# Side-chain changes in a minibinder against an Oceanospirillales universal stress protein

Target, a universal stress protein from Oceanospirillales (possibly one domain of it): MALPEINTILYTTSLGKHTRPVFRHAVKLAKALNAKIVMLHVVEPIGEMGSALIKNYLPTDLVKKMHDEGIEQIHQEMHQRIEKFCEEELNSLPGSIDLDIEYVIIEGNHTDSILNEAKKRDIQMIVMGAENTFGRHSHTTQQVAKHAKVPVVIVPTGKQFT

Starting minibinder, 77 residues: GKKELIDRINEVFQLIKDMLDGEKKMLLEMVDELLKDLDENERENAKDDIEDKYDERLFVLKLKFKTIIEIAEERPN

Predicted complex (target, then binder):
Amino acid sequence: MALPEINTILYTTSLGKHTRPVFRHAVKLAKALNAKIVMLHVVEPIGEMGSALIKNYLPTDLVKKMHDEGIEQIHQEMHQRIEKFCEEELNSLPGSIDLDIEYVIIEGNHTDSILNEAKKRDIQMIVMGAENTFGRHSHTTQQVAKHAKVPVVIVPTGKQFT
Amino acid sequence: GKKELIDRINEVFQLIKDMLDGEKKMLLEMVDELLKDLDENERENAKDDIEDKYDERLFVLKLKFKTIIEIAEERPN
């Protein structure tokens, strides 16, 4: 049986204060493997209570337009933020780093979005942070590690690792 | 009219923002109570994660409401 090919890495990030080590590991792996990075950011939708306030108090036609047009604006703004983050981080690294990076913004459930994009894009490896929730790995990280059909690299995060 | 609609949009925004602010405050207080036996770095990391999560939630909320206000302002009177 031949060694697995790793041509595309899914890197997913919360864009929080302590994500630099996750990015640096994804870059290191992509360089070593000569792999493309798909950099995925998942935007959480408004919760049910917020959605109910919008639906009950605002005209239906405006709510539909907000969903249709607001998604596009969110994608544009978040895409700019993730591109800026990526460019700033690459520029802070020593040497010349030339990577093939695709930026993807999805609004939806974090776990489902990560797993679906990994399958849809034929990803061979997922790189993500060990997000803290009350001093433990996040539910998203645990569920992705449990259900992913490819290797998952979980990078420690937090102030002590920046 | 248009002014009344925009006032209502801003009122709904403020209600949702107040809800998010309250949720964040509650979670930050829970870290202080439920995780007081963890070391300071672990508590700080938990608080930073909460802050990051709610910063993005508010940012997205503001983008959505900016969009709906722009649509409302473009309506005929």

The site had a largely hydrophobic stretch, including target M49, L53, I54, Y57, L58, L62 and M66, which met binder helix 1 and the far end of helix 2. The earlier part of helix 2 crossed more polar ground around target K17, H18, H41, N132 and K159, while target F134 lay against the end of helix 1.

All structures and effects on binding were computed, not measured. Each design was made from, and compared with, the best sequence so far, called the template. Changes always refer to binder residues.

## 1. D55W and I71K

With D55W and I71K, predicted binding was far weaker. Binder I71 had rested against target L62, K65 and E69, whereas D55 had no stable partner. The variant could not be placed reliably on the target, so its contacts were unknown. A lysine near target K65 may have been repelled, but the bulky tryptophan could also have been responsible. The starting sequence remained the template.

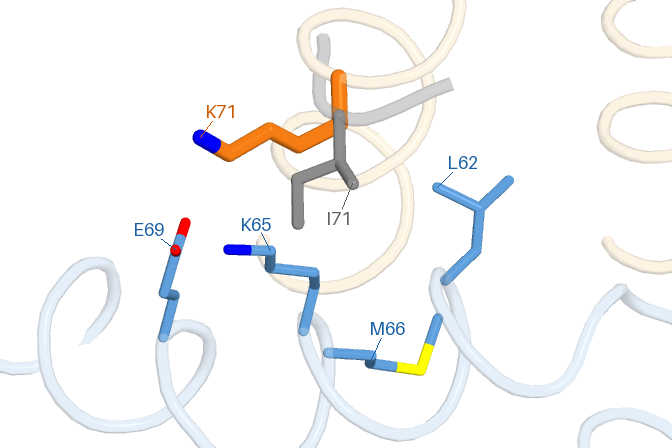
I71K beside target L62, K65, M66 and E69, with the old side chain in gray, the new one in orange and target residues in blue. Here and below, any dashes link polar atoms that lie close in one sampled model; the text counts only contacts that most of the models share.

## 2. A46S and L61V

A46S and L61V left predicted affinity about the same. The serine hydroxyl offered a hydrogen bond to the backbone of target G135, where alanine had made no lasting contact. Valine settled against target I46, which leucine had only grazed. These small additions brought no net benefit and were not kept.

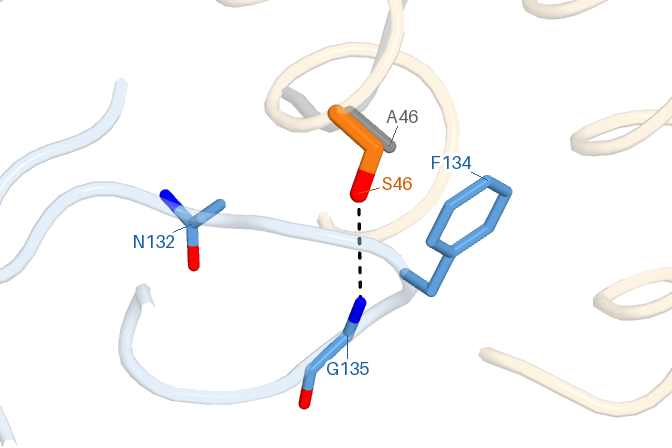
A46S with target N132, F134 and G135.

## 3. R57Q and F59V

After R57Q and F59V, the modelled interaction was essentially unchanged. Glutamine gave up the arginine's salt bridge to target E44. Valine reached only target R81, where phenylalanine had also covered E77 and M78. The contacts did not explain why these losses cost so little, and the template stayed as it was.

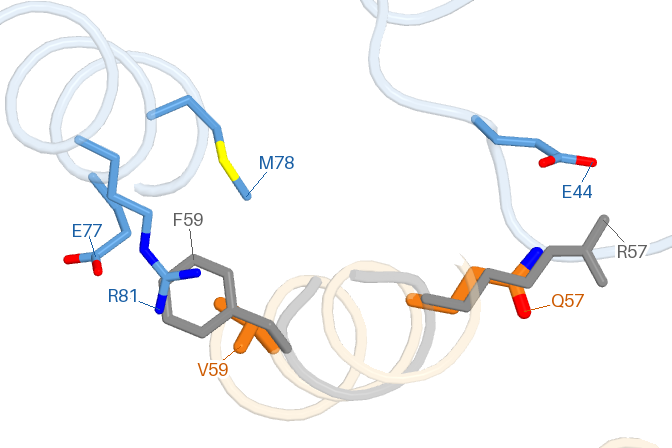
R57Q and F59V with target E44, E77, M78 and R81.

## 4. I68F

The single change I68F raised predicted affinity. Isoleucine had touched target L62 and M66 from helix 2; phenylalanine kept both and extended to I54 and L58. The larger ring probably filled this hydrophobic hollow more completely. Nearby packing shifted too, with binder I9 replacing L5 against target L62. This design became the template.

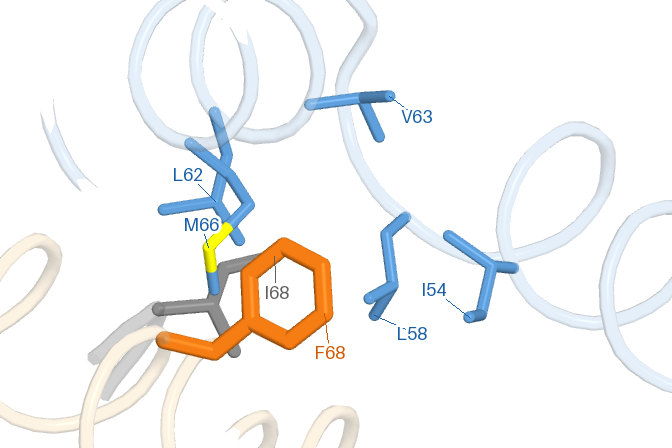
I68F among target I54, L58, L62, V63 and M66.

## 5. I9N

I9N, in helix 1, weakened predicted binding. The isoleucine had leaned on target L62, while asparagine only brushed L58, and binder V60 and L63 also lost contact with target M78. A polar amide was probably a poor match for the target's leucines. The template retained I9.

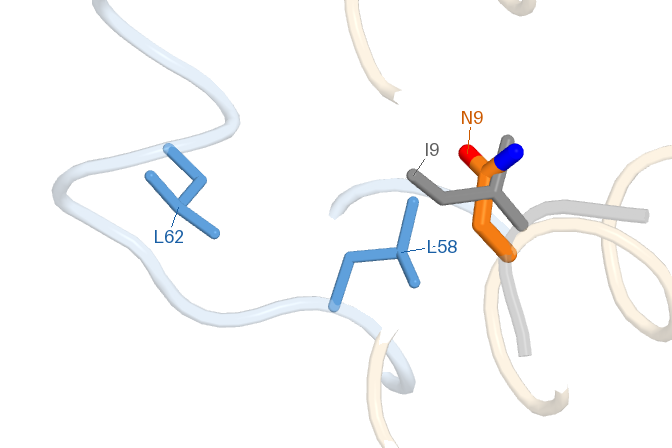
I9N near target L58 and L62.

## 6. E74S

E74S made no appreciable difference to predicted affinity. Neither glutamate nor serine held a persistent target contact from this position late in helix 2, which was consistent with the flat result. The change was dropped.

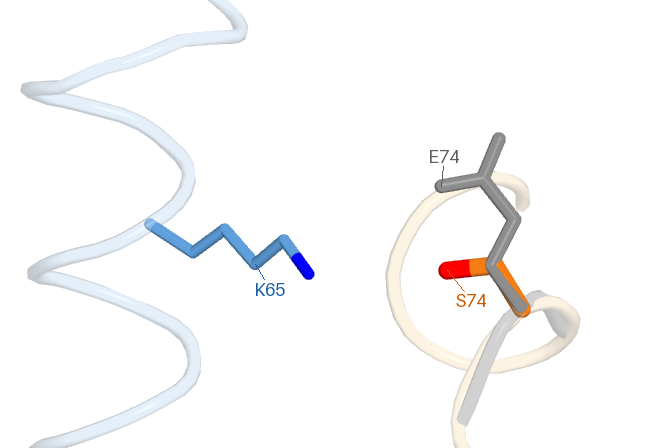
E74S shown with target K65.

## 7. N41D and T67Y

When N41D was paired with T67Y, predicted binding stayed level. Binder position 41 skimmed target Q160 before and after. Threonine had contacted target M66, G70 and I74; tyrosine lay across M66, E69, G70 and Q73 and hydrogen-bonded to the K65 backbone. Losses elsewhere, including a hydrogen bond from binder E70 to target Q73, may have offset this broader footprint. Neither change was adopted.

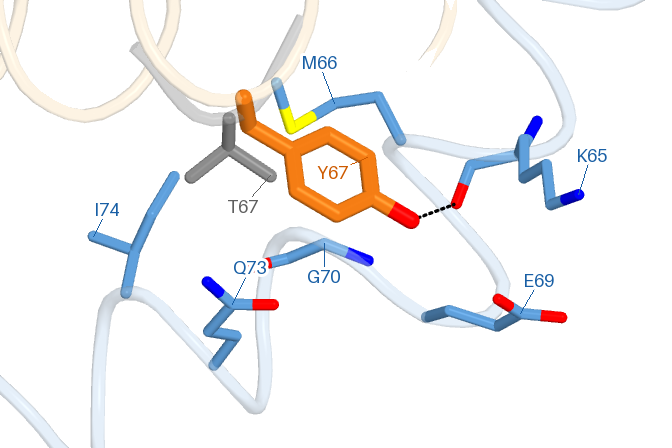
T67Y with target K65, M66, E69, G70, Q73 and I74.

## 8. E56F

The modelled interaction got weaker with E56F. In the middle of helix 2, glutamate had hydrogen-bonded to target H41. Phenylalanine exchanged that bond for packing against target L15, H41, V43, M78 and R81, and the salt bridge from binder E44 to target K159 disappeared. Touching more residues apparently did not repay the lost polar interactions, and E56 stayed.

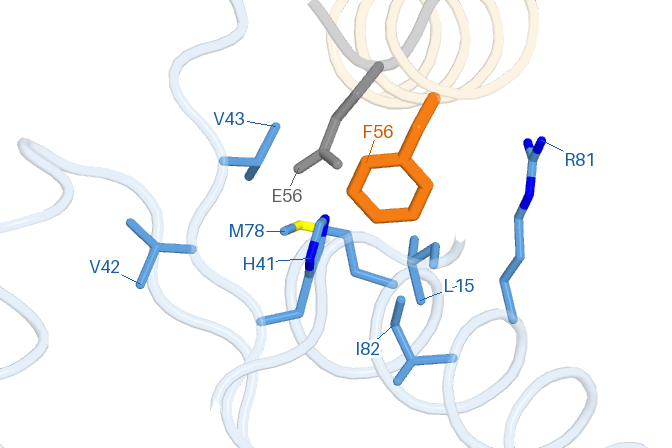
E56F amid target L15, H41, V43, M78 and R81.

## 9. N41D

On its own, N41D gave much the same predicted affinity as the template. Asparagine had been at the edge of contact with target Q160, and aspartate was similarly marginal to K159 and Q160. The new charge found no salt bridge, while binder K64 lost its own to target E107. The template was unaltered.

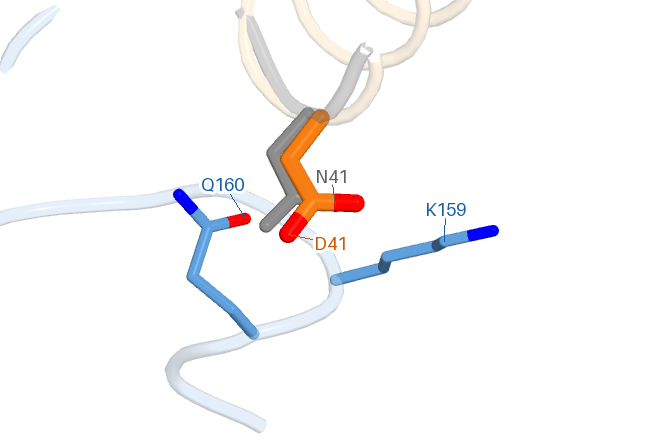
N41D beside target K159 and Q160.

## 10. V12D, D48W and F68M

Combining V12D, D48W and F68M lowered predicted affinity sharply, and no trustworthy bound arrangement emerged. Binder V12 had nestled among target L53, I54, Y57 and L58, D48 had hydrogen-bonded to target H18, and F68 had occupied the hydrophobic hollow. Burying a charge at position 12 was a plausible cause, but the effects could not be separated. All three changes were discarded.

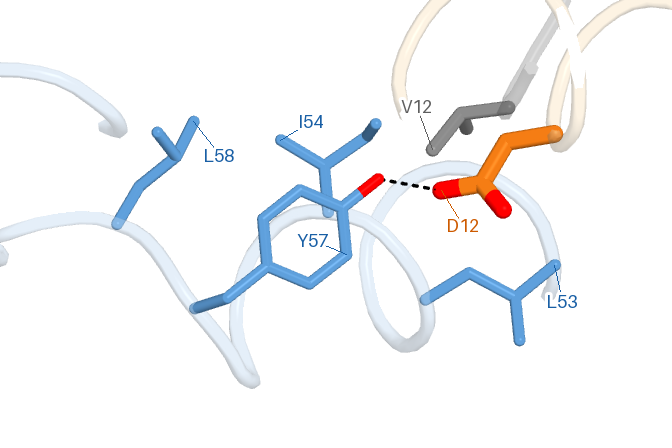
V12D with target L53, I54, Y57 and L58.

## 11. R8I and E74W

Predicted binding held steady with R8I and E74W. Isoleucine, like arginine before it, made only glancing contact with target Y57 and L58, and tryptophan found no more of a partner than glutamate had. The added hydrophobic surface seemed to go unused, and neither change was carried forward.

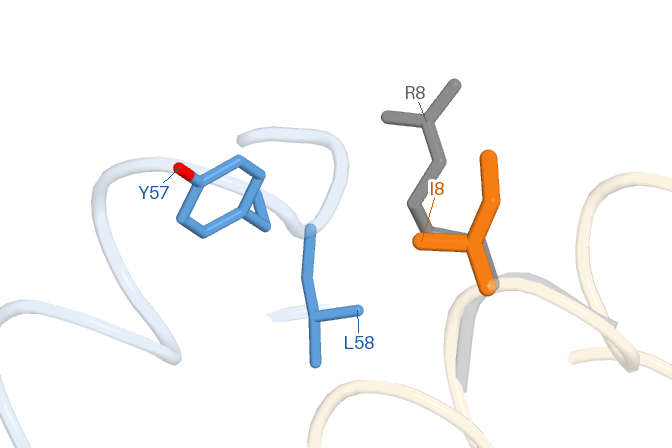
R8I near target Y57 and L58.

## 12. D49N and T67M

D49N with T67M produced no clear shift in the modelled interaction. Asparagine preserved the hydrogen bond to the backbone of target N132, suggesting that this bond did not need a charge. Methionine kept target M66 and G70 and traded I74 for Q73, which lost its hydrogen bond to binder E70. The template stood.

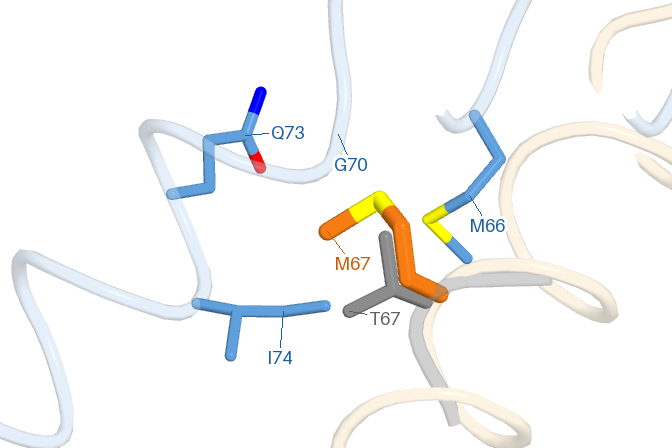
T67M with target M66, G70, Q73 and I74.

## 13. N45D and K64V

For N45D plus K64V, predicted affinity was roughly unchanged. Aspartate retained the hydrogen bond to the backbone of target K159 but lost the one to Q160. Valine still met target I74, without the lysine's salt bridge to E107. Neither lost interaction appeared essential here, and the pair was set aside.

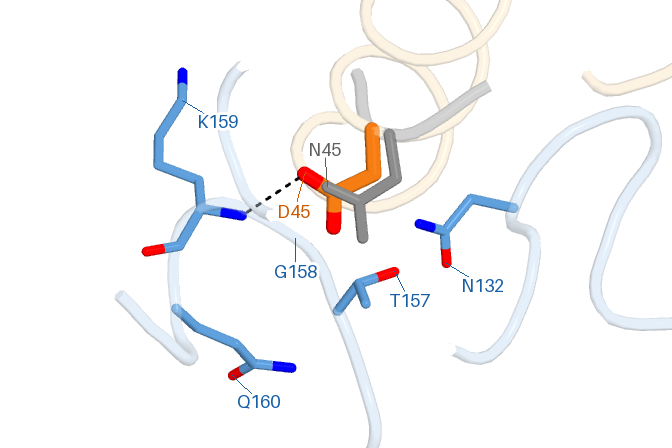
N45D with target N132, T157, G158, K159 and Q160.

## 14. E11M and M19I

E11M and M19I, both in helix 1, made predicted binding stronger. Glutamate had lacked a regular partner, whereas methionine lay against the ring of target Y57. Position 19 contacted target M49 with either side chain. The new nonpolar contact was a plausible source of the gain, although neither change was tested alone. Both entered the template.

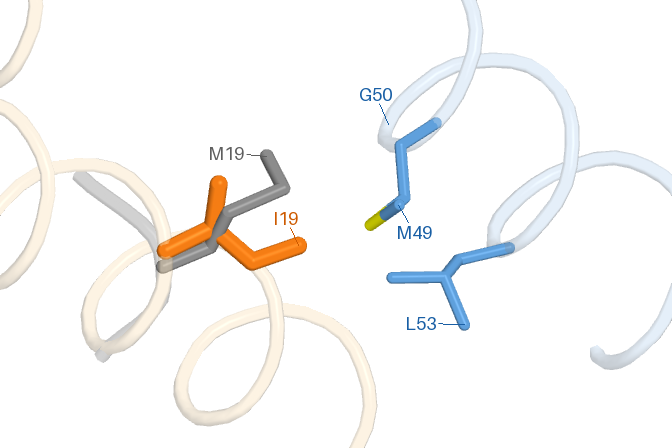
M19I beside target M49, G50 and L53.

## 15. L35K and K64V

The design carrying L35K and K64V roughly matched the template in predicted affinity. Lysine maintained the leucine's contact with target F134, presumably through the hydrocarbon part of its side chain. Valine again kept target I74 and gave up the salt bridge to E107. Neither was retained.

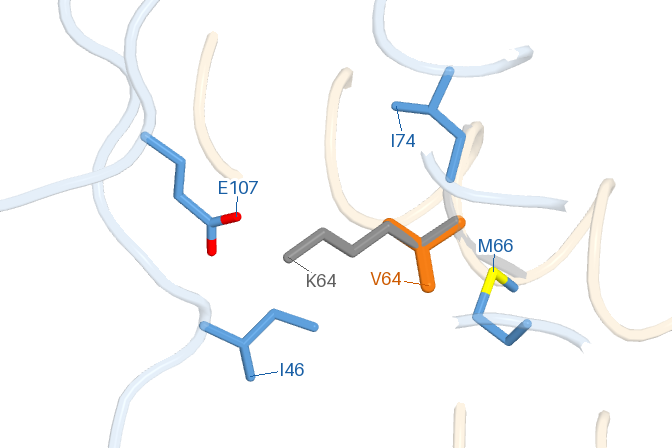
K64V with target I46, M66, I74 and E107.

## 16. E44Y and K64W

Predicted affinity was lower after E44Y and K64W. Tyrosine stayed against target K159 and hydrogen-bonded to H18, while binder D48 lost its packing with target K17 and H18 but gained a salt bridge to K17. Tryptophan spread over target I46, M66, H67, I71 and I74, with no salt bridge to E107. Since the K64V designs had tolerated losing that bridge, crowding by one or both rings seemed the likelier cause. The template was kept.

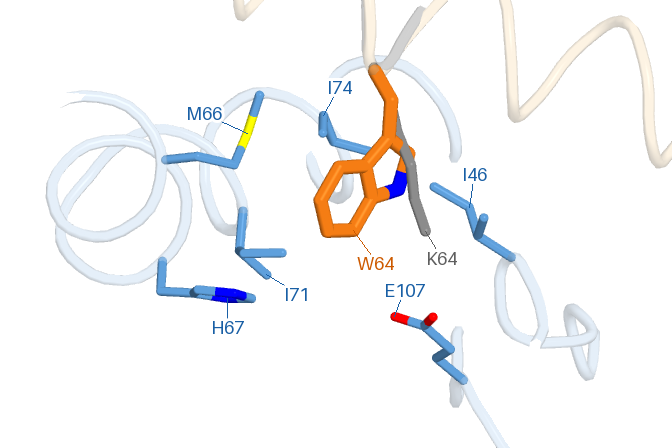
K64W among target I46, M66, H67, I71, I74 and E107.

## 17. L34Y and L38E

With L34Y and L38E, the modelled interaction got stronger. Near the end of helix 1, tyrosine reached target F134, where L34 had made no sustained contact. In the following loop, L38 had only skirted target F134 and G135, and glutamate had no regular partner. Aromatic packing, a more polar exposed loop, or both may have helped. The pair was carried forward.

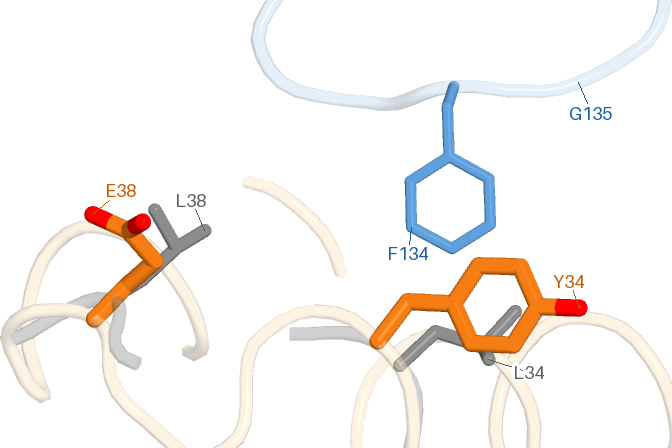
L34Y and L38E with target F134 and G135.

## 18. M11W, L20F and I71Y

Together, M11W, L20F and I71Y gave higher predicted affinity. Tryptophan took over the contact with target Y57, and phenylalanine just reached target I46 from a previously unengaged position. Tyrosine kept the isoleucine's contacts with target L62, K65 and M66 and added a hydrogen bond to the G70 backbone.

Elsewhere, binder R57 gained hydrogen bonds to the backbone of target P45 and I46, and binder E74 formed a salt bridge with target K65. The gain could have come from the larger rings or from these adjustments, so no single change could be credited. All three were kept.

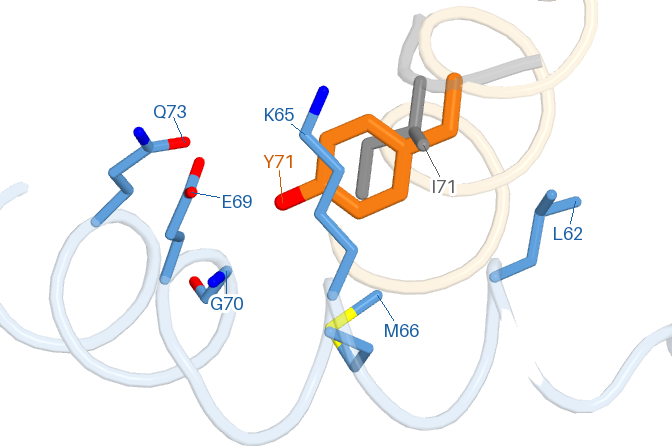
I71Y with target L62, K65, M66, E69, G70 and Q73.

## The final design and what the predictions favored

Design 18 was the best overall, with far stronger predicted binding than the start. It differed from the starting sequence by E11W, M19I, L20F, L34Y, L38E, I68F and I71Y.

Final sequence: GKKELIDRINWVFQLIKDIFDGEKKMLLEMVDEYLKDEDENERENAKDDIEDKYDERLFVLKLKFKTFIEYAEERPN

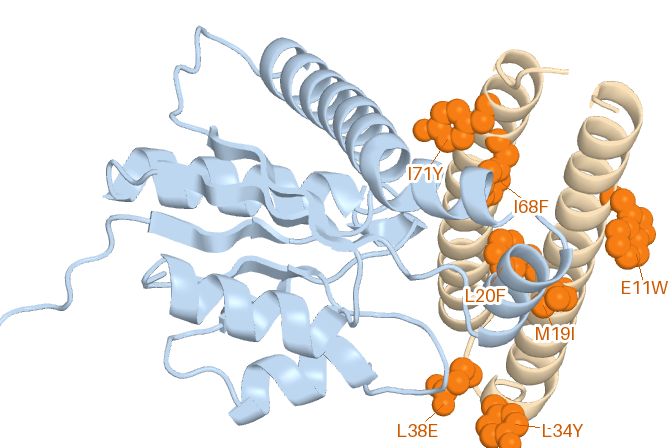
The whole final complex, with the target in pale blue, the binder in pale orange and side chains that differ from the start as orange spheres.

The predictions favored nonpolar coverage of the target's hydrophobic stretch from M49 to M66. Binder I9, V12, I16, I19, F65 and F68 supplied it, with the clearest evidence for phenylalanine over isoleucine at 68 and isoleucine over asparagine at 9. Aromatic side chains at binder 11 and 71 bordered this patch, though they were favored only as part of a group. Binder Y34 likewise arrived in a pair, and in the final complex it was binder L27 and M30 that contacted target F134.

Along helix 2, the favored designs kept polar partners for polar target groups: binder E56 for target H41, D48 and D52 for target H18 and K17, and N45 and D49 for the target backbone at K159 and N132. Binder positions 8, 41, 67 and 74 accepted the alternatives tried, and 64 accepted valine.

The predictions argued against polar side chains in the hydrophobic patch and against phenylalanine at binder 56. Less certainly, because the changes came in combinations, they disfavored aspartate at 12, lysine at 71 and bulky rings at 44, 48, 55 or 64. Extra contacts alone did not ensure stronger predicted binding; size seemed to help when the side chain also suited the chemistry of the surface it met.